User: The target is the acyl carrier protein AcpXL from Alphaproteobacteria: MENIEEKVLELVRKQTGIDPKQITPNRKFEDLNLDSVAIVELVFSLEETFDISIPFEGLDESEIKKHFYNVSSLADHIKDLLQKNA

The starting antibody Fv is: VH: QVQLKQSGPGLVQPSQSLSITCTVSGFPLEDFSFHWVRQSPGKGLEWLGVIWTTGRALYNTPFTSRLSINKDNSKSQVFFKMNSLQSNDTAIYYCARDGLYSHRAMAYWGQGTLVTVSA VL: DILLTQSPVILSVSPGERVSFSCRASQSILILLHWYQQRTNGSPRLLIKYVSILMDGIPSRFSGSGSGTDFTLSINSVESEDIADYYCQQVYSRNLTFGAGTKLELK

Predicted complex (target, then binder):
């Protein structure tokens, strides 16, 4: 069984302009200076790595804050999306 | 040096299949996604599909029933196969790699393969 | 599918002139648009990703702007090596699409 949280952590640490040492599963994404390009690249990385759809339509601020809170919350969201597509 | 080299041009009879191999060098194949794009005078650039790092493919809707994209990481090769070609499939076919941290931005392209489907 | 309309079809300019290429999307695509250059007998070459980010090795005379539905590629002083076809591409939807292109030629 692939560790989803570990893979999500790896993808977030690769984002441009981020010090990888500052990224832990519990570190809040809002405490990072991620620009819109970095967020888009992260979404694409997640879609491609996990073969899921994360459409930009319908993403509102509350969904983003809920699921893109930290690595752990994002990993939980990815797990839910994988179960819906199974 | 990043290189994508495509198998050579072909003359294809109507209803036959097209196969193109994209052989890559300068990077591990498994780390990147690969797109196929064709170009014709009438339709310009047309995205055909992609194979993700996972090996799963996604195809442009009109091509879903007749297009297959596969790869072999150990051979550094991406394979394109399209069935049931007709004259309007005459085009230059390209393989293209996205960039590291530049997903769906096709940073590297093969030289193209001219495919002519006889009338 | 998301339609990208490029205008004009042909731009005729003299060296040193500023030129702009227009790309209009049939719906908002945010900043999810790339620009490519294709010289005669060449493969497409990625110039600019996400509207405004120049790829490594692309001269600074190239720039991009826009968001939503209206996008512009500019060359602030055209050089002879810039003679090519230029294409926009959207990556907002999973079915990627290109514009029909604008040809840049010398007067």
């Amino acid at each position: 069984m692939e560790n989803i949280e570990e893979k999500v952590l790896e993808l977030v640490r690769k984002q441009t302009g981020i010090d990888p040492k500052q990224i832990t599963p519990n570190r809040k994404f809002e405490d990072l200076n991620l620009d819109s390009v970095a967020i888009v690249e992260l979404v694409f990385s997640l879609e491609e790595t996990f073969d899921i759809s994360i459409p930009f339509e319908g993403l509102d601020e509350s969904e983003i804050k809920k699921h893109f809170y930290n690595v752990s919350s994002l990993a939980d969201h990815i797990k839910d999306l994988l179960q819906k597509n199974a | 040096q990043v290189q994508l080299k495509q198998s050579g041009p072909g003359l294809v009879q109507p209803s036959q299949s097209l196969s193109i191999t994209c052989t890559v060098s300068g990077f591990p194949l498994e780390d990147f996604s690969f797109h196929w794009v064709r170009q014709s005078p009438g339709k310009g650039l047309e995205w055909l599909g992609v194979i993700w790092t996972t090996g799963r493919a996604l195809y442009n809707t009109p091509f879903t029933s007749r297009l297959s994209i596969n790869k072999d990481n150990s051979k550094s090769q991406v394979f394109f196969k399209m069935n049931s070609l007709q004259s309007n499939d005459t085009a230059i076919y390209y393989c293209a790699r996205d960039g590291l941290y530049s997903h769906r931005a096709m940073a590297y392209w093969g030289q193209g393969t001219l495919v002519t489907v006889s009338a | 599918d998301i339609l990208l309309t490029q205008s004009p079809v042909i731009l005729s300019v003299s060296p040193g002139e500023r030129v702009s290429f227009s790309c209009r999307a049939s719906q908002s695509i945010l900043i999810l648009l790339h620009w490519y250059q294709q010289r005669t007998n060449g493969s497409p070459r990625l110039l600019i990703k996400y509207v405004s980010i120049l790829m490594d090795g692309i001269p600074s005379r190239f720039s991009g702007s826009g968001s939503g539905t209206d996008f512009t590629l500019s060359i602030n002083s055209v050089e002879s090596e810039d003679i090519a076809d230029y294409y926009c591409q959207q990556v907002y939807s999973r079915n990627l699409t290109f514009g029909a292109g604008t040809k840049l030629e010398l007067k």

Where does it sit?

Advisor: With each chain numbered sequentially, heavy-chain CDR-H3 and light-chain CDR-L2 meet a target helix carrying hydrophobic V37, V40 and F44 and acidic E41, E47 and E48. Neighbouring target loops present D51 and F56. All structures and outcomes here are predictions, with no measured affinity behind them.

User: What do heavy-chain R56N and H103P do?

Advisor: Together they score above the start and become the best design so far. N56 gives up the salt bridge to target D51. P103 loses histidine's hydrogen bonds but still rests against target F44, S45 and E48, while heavy-chain S102 and light-chain K49 pick up target E41. Proline may steady the loop, though this step isolates neither edit.

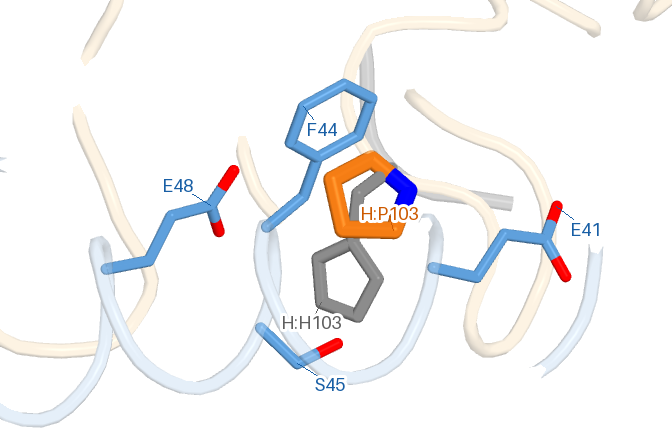
Heavy-chain H103P beside target E41, F44, S45 and E48, with the old side chain gray, the new one orange and target residues blue. Dashes in these pictures mark polar contacts in a single prediction; the discussion ignores those that don't recur across predictions.

User: What about heavy-chain T54K and R104Q with light-chain Y50V?

Advisor: That scores far below the best design so far and is dropped. The model cannot place the antibody reliably, so the new contacts are unknown. Previously, T54 touched target T49, R104 met F44 and paired with E47, and Y50 covered V37, V40 and E41.

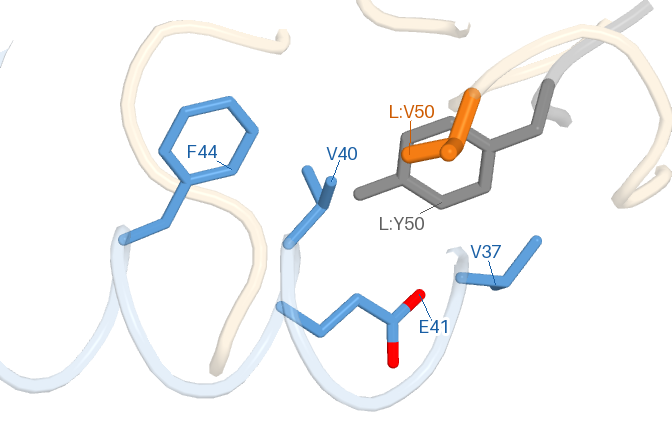
Light-chain Y50V with target V37, V40, E41 and F44.

User: And heavy-chain W52R, P103K and A105L?

Advisor: They score below the best design so far and are not kept. R52 forms a salt bridge with target D51, but K103 trades proline's contacts with F44, S45 and E48 for one with E41. L105, like alanine, finds no lasting partner. Losing proline's fit is a plausible cost.

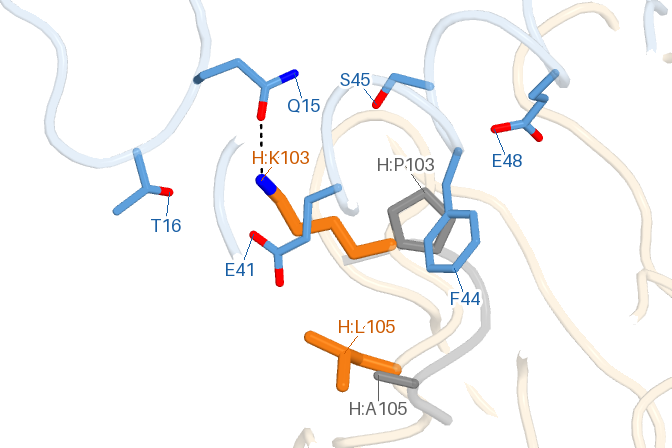
Heavy-chain P103K and A105L near target Q15, T16, E41, F44, S45 and E48.

User: How do heavy-chain T54H and Y101R fare with light-chain Y50H?

Advisor: They score about level, so nothing is carried forward. H54 and R101 add hydrogen bonds to the target backbone at E48 and K14, respectively. H50 loses target V40 but keeps a ring against V37 and hydrogen-bonds to E41, apparently doing much of tyrosine's job.

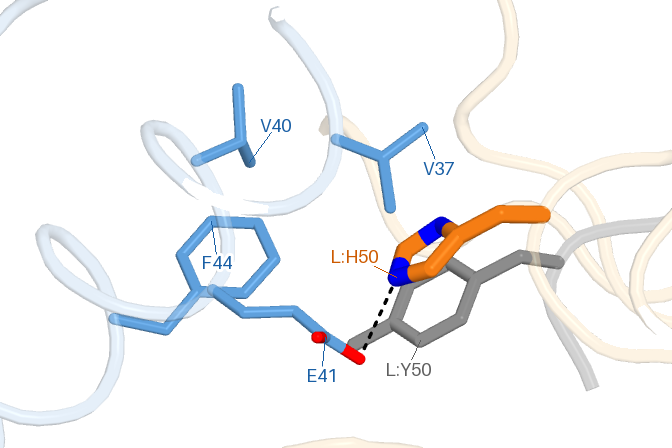
Light-chain Y50H beside target V37, V40, E41 and F44.

User: What does light-chain S52N do?

Advisor: It scores level with the best design so far and is set aside. Neither side chain at this CDR-L2 position stays in contact with the target.

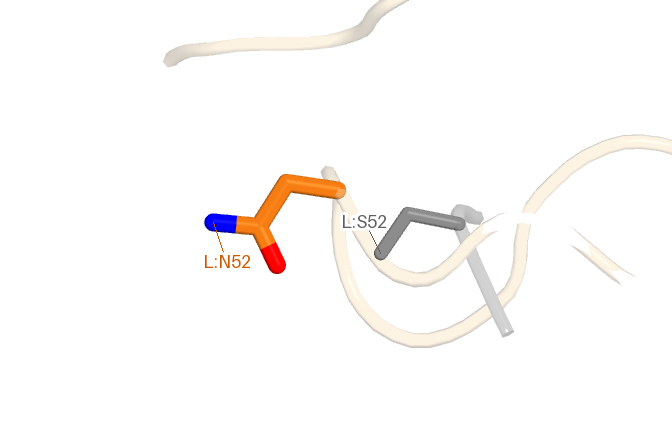
Light-chain S52N, with no target residue close enough to draw.

User: How about heavy-chain D98S and Y101Q with light-chain Y92K?

Advisor: This step scores below the best design so far and is discarded. S98 removes a negative charge near target E48, and K92 reaches E57, both seemingly sensible on an acidic surface. However, Q101 replaces a ring lying against target K14 with a backbone hydrogen bond, and heavy-chain W52 and P103 lose target D51 and E48, respectively. No single cause stands out.

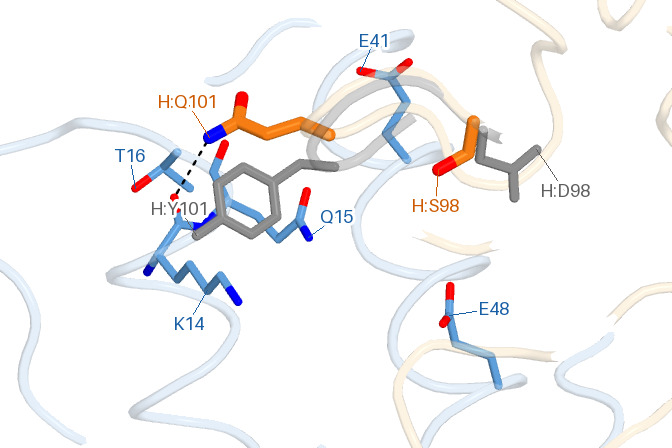
Heavy-chain Y101Q and D98S near target K14, Q15, T16, E41 and E48.

User: What happens with light-chain V91I?

Advisor: It scores about the same, and valine stays. In CDR-L3, isoleucine leans on target F44, which valine only grazes, but the added contact brings no clear benefit.

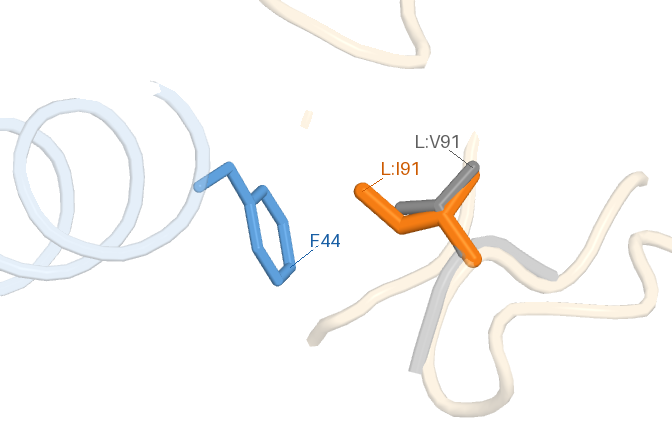
Light-chain V91I beside target F44.

User: And light-chain V91F?

Advisor: Phenylalanine scores far below the best design so far and is rejected. It also meets target F44, but contacts with target D51, Q15 and E41 disappear elsewhere. The space probably fits valine or isoleucine, while a ring pushes the interface out of place.

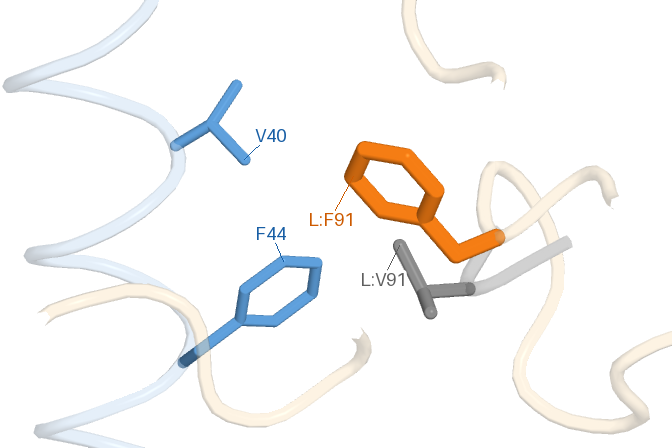
Light-chain V91F beside target V40 and F44.

User: What about light-chain Y50K?

Advisor: Lysine scores far below tyrosine, which stays. It gains a salt bridge with target E41 but abandons V37 and V40, and heavy-chain S102 loses its hydrogen bond to E41. Since histidine was tolerated, a ring over this hydrophobic patch seems to matter more than charge pairing.

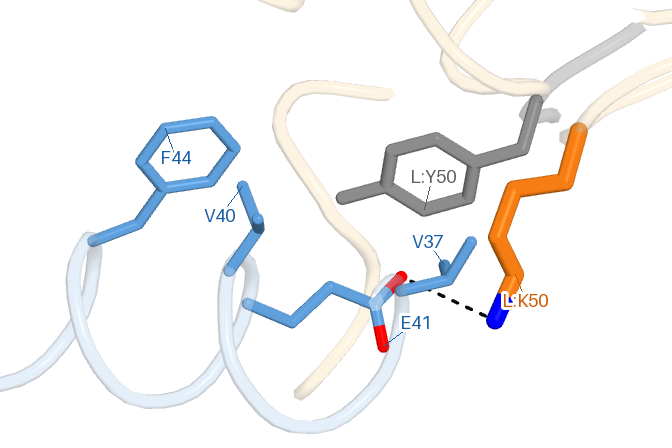
Light-chain Y50K beside target V37, V40, E41 and F44.

User: How do heavy-chain W52R and A105V do with light-chain S52N?

Advisor: They score above the best design so far, and all three are carried forward. Where tryptophan simply lay against target E48 and D51, R52 forms salt bridges with both. V105 brushes target E41, and N52 remains out of contact. Arginine's charge is a plausible contributor, though it is not isolated, and it scored below when paired with P103K and A105L.

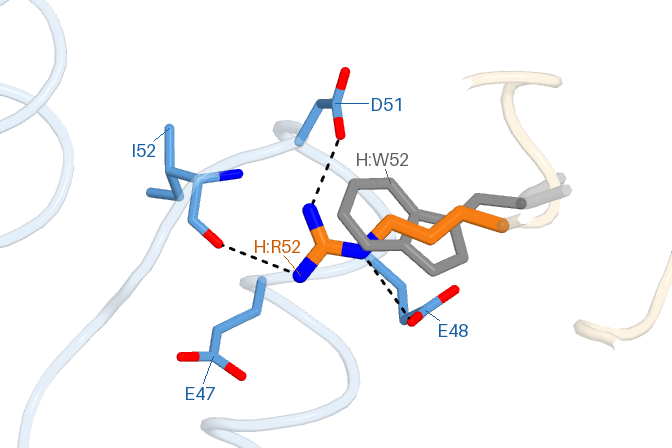
Heavy-chain W52R near target E47, E48, D51 and I52.

User: What does light-chain I31F do?

Advisor: This edit scores above its parent and gives the new best design so far. In CDR-L1, isoleucine reached only target E61, whereas phenylalanine also spans S36, V37 and V40. Covering that hydrophobic patch apparently outweighs the loss of heavy-chain R52's salt bridge to target E48.

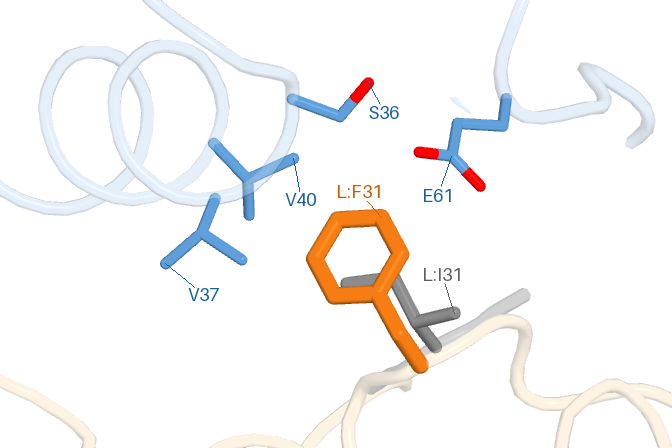
Light-chain I31F beside target S36, V37, V40 and E61.

User: And heavy-chain T54N and R104Q with light-chain Y92E?

Advisor: The combination scores far below the best design so far and is dropped. N54, like threonine, only skims the target. Q104 keeps target F44 but loses the E47 salt bridge, while E92 leaves target F56 and puts a negative charge near E57. Either change could lower predicted affinity.

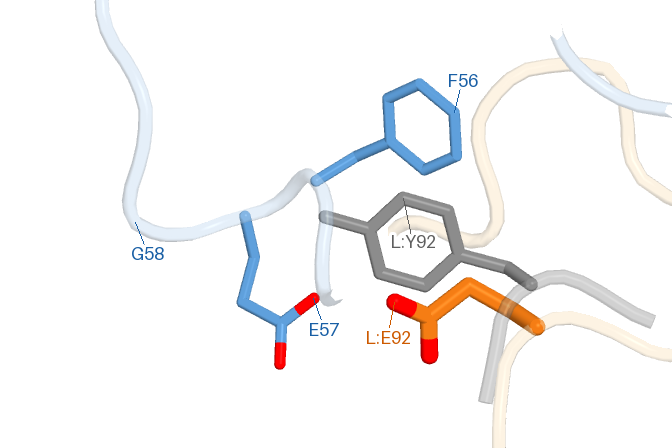
Light-chain Y92E near target F56, E57 and G58.

User: What about heavy-chain Y101F and R104T with light-chain L32N?

Advisor: These score far below the best design so far and are not kept. F101 still lies against target K14 and Q15, but without the backbone hydrogen bond to Q15. T104 loses the pairing with target E47, and polar N32 hardly reaches V40 and F56, which leucine covered. The blame cannot be divided.

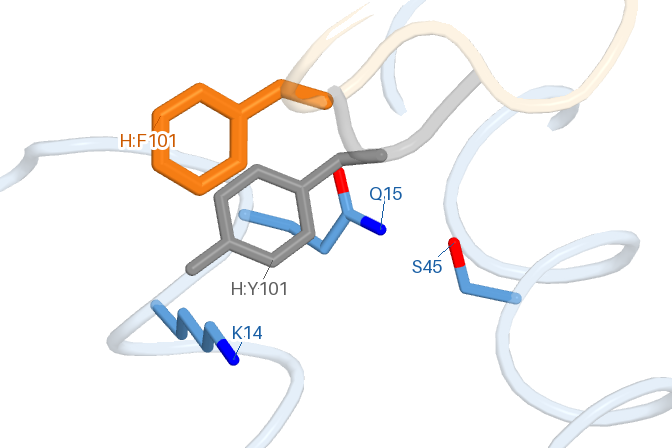
Heavy-chain Y101F near target K14, Q15 and S45.

User: What does reverting with heavy-chain N56R do?

Advisor: It scores about level, so asparagine stays. A salt bridge replaces the hydrogen bond to target D51, and either seems adequate. This hints that H103P drove the first step's gain, although the surrounding design has since changed.

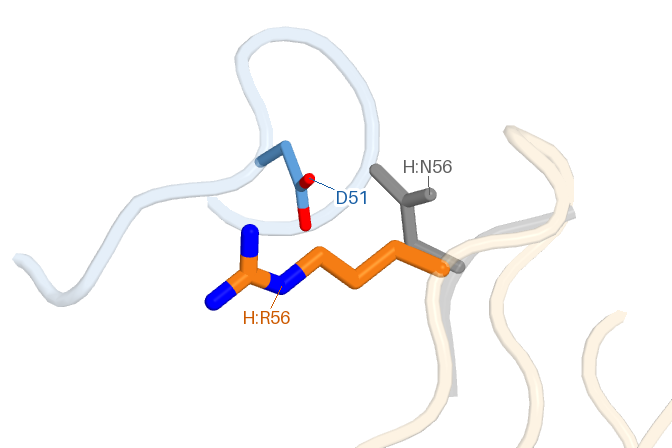
Heavy-chain N56R beside target D51.

User: How about heavy-chain R104G with light-chain F31I and Y50R?

Advisor: That step scores far below the best design so far and is discarded. The antibody shifts position. G104 loses target F44 and E47, I31 retains only V37, and R50 pairs with E41 but leaves V37. Light-chain R94 takes over target F44 and E47, evidently without compensating.

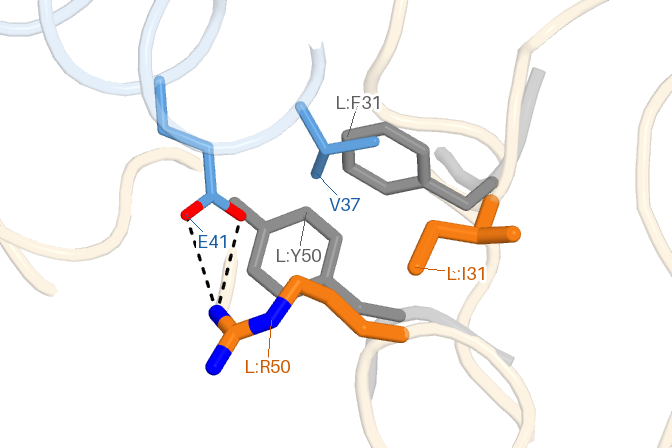
Light-chain F31I and Y50R near target V37 and E41, with the old binder laid onto the new pose.

User: And heavy-chain T53Y and N56H with light-chain R94H?

Advisor: They score about the same and are not carried forward. Y53 exchanges a backbone hydrogen bond to target E48 for a hydrogen bond to T49. H56 holds D51 as asparagine did, and H94 lets go of S53. These positions may be tolerant, or the effects may cancel.

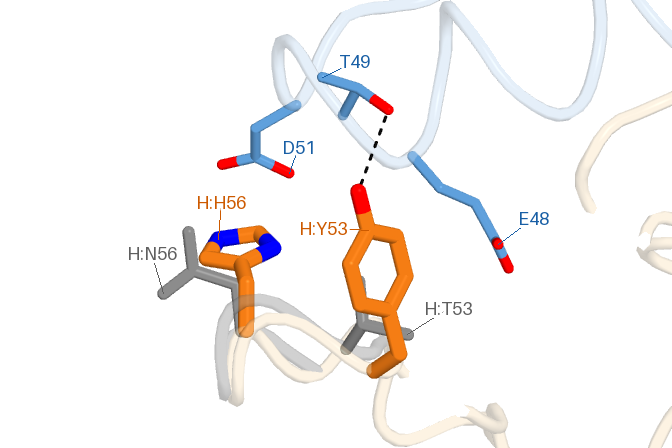
Heavy-chain T53Y and N56H near target E48, T49 and D51.

User: Which design is best overall?

Advisor: The one with heavy-chain W52R, R56N, H103P and A105V and light-chain I31F and S52N. It scores far above the start, with a confidently predicted interface: VH: QVQLKQSGPGLVQPSQSLSITCTVSGFPLEDFSFHWVRQSPGKGLEWLGVIRTTGNALYNTPFTSRLSINKDNSKSQVFFKMNSLQSNDTAIYYCARDGLYSPRVMAYWGQGTLVTVSA VL: DILLTQSPVILSVSPGERVSFSCRASQSILFLLHWYQQRTNGSPRLLIKYVNILMDGIPSRFSGSGSGTDFTLSINSVESEDIADYYCQQVYSRNLTFGAGTKLELK

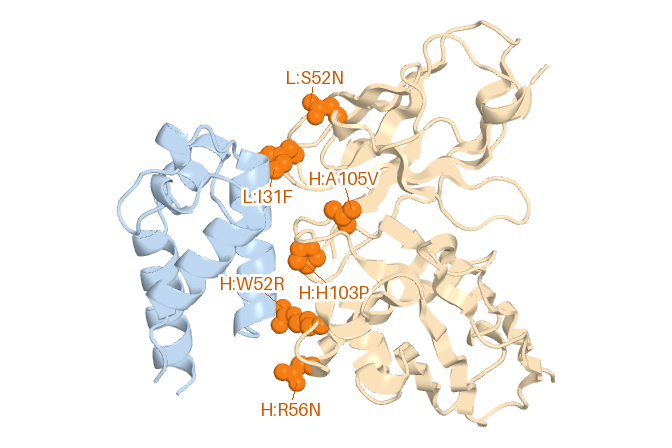
The final complex, with the target pale blue, the binder pale orange and side chains that differ from the start as orange spheres.

User: What does this target want from a binder?

Advisor: The predictions favor rings over target V37 and V40: phenylalanine at light-chain 31 and tyrosine, or perhaps histidine, at light-chain 50, which also reaches E41. Light-chain L32 and Y92 supply hydrophobic cover for target F56, and heavy-chain P103 sits against F44.

Along the acidic edge, they favor heavy-chain R52 for target D51 and R104 for E47 and F44. Every design lacking R104 scores far below its parent, though always with other edits present. Heavy-chain 56 accepts several hydrogen-bond donors facing D51.

They argue against a bulky ring at light-chain 91, against trading the ring at light-chain 50 for a positive charge, and, less certainly, against an acid near target E57. Charge pairing appears useful only while the hydrophobic patch stays covered.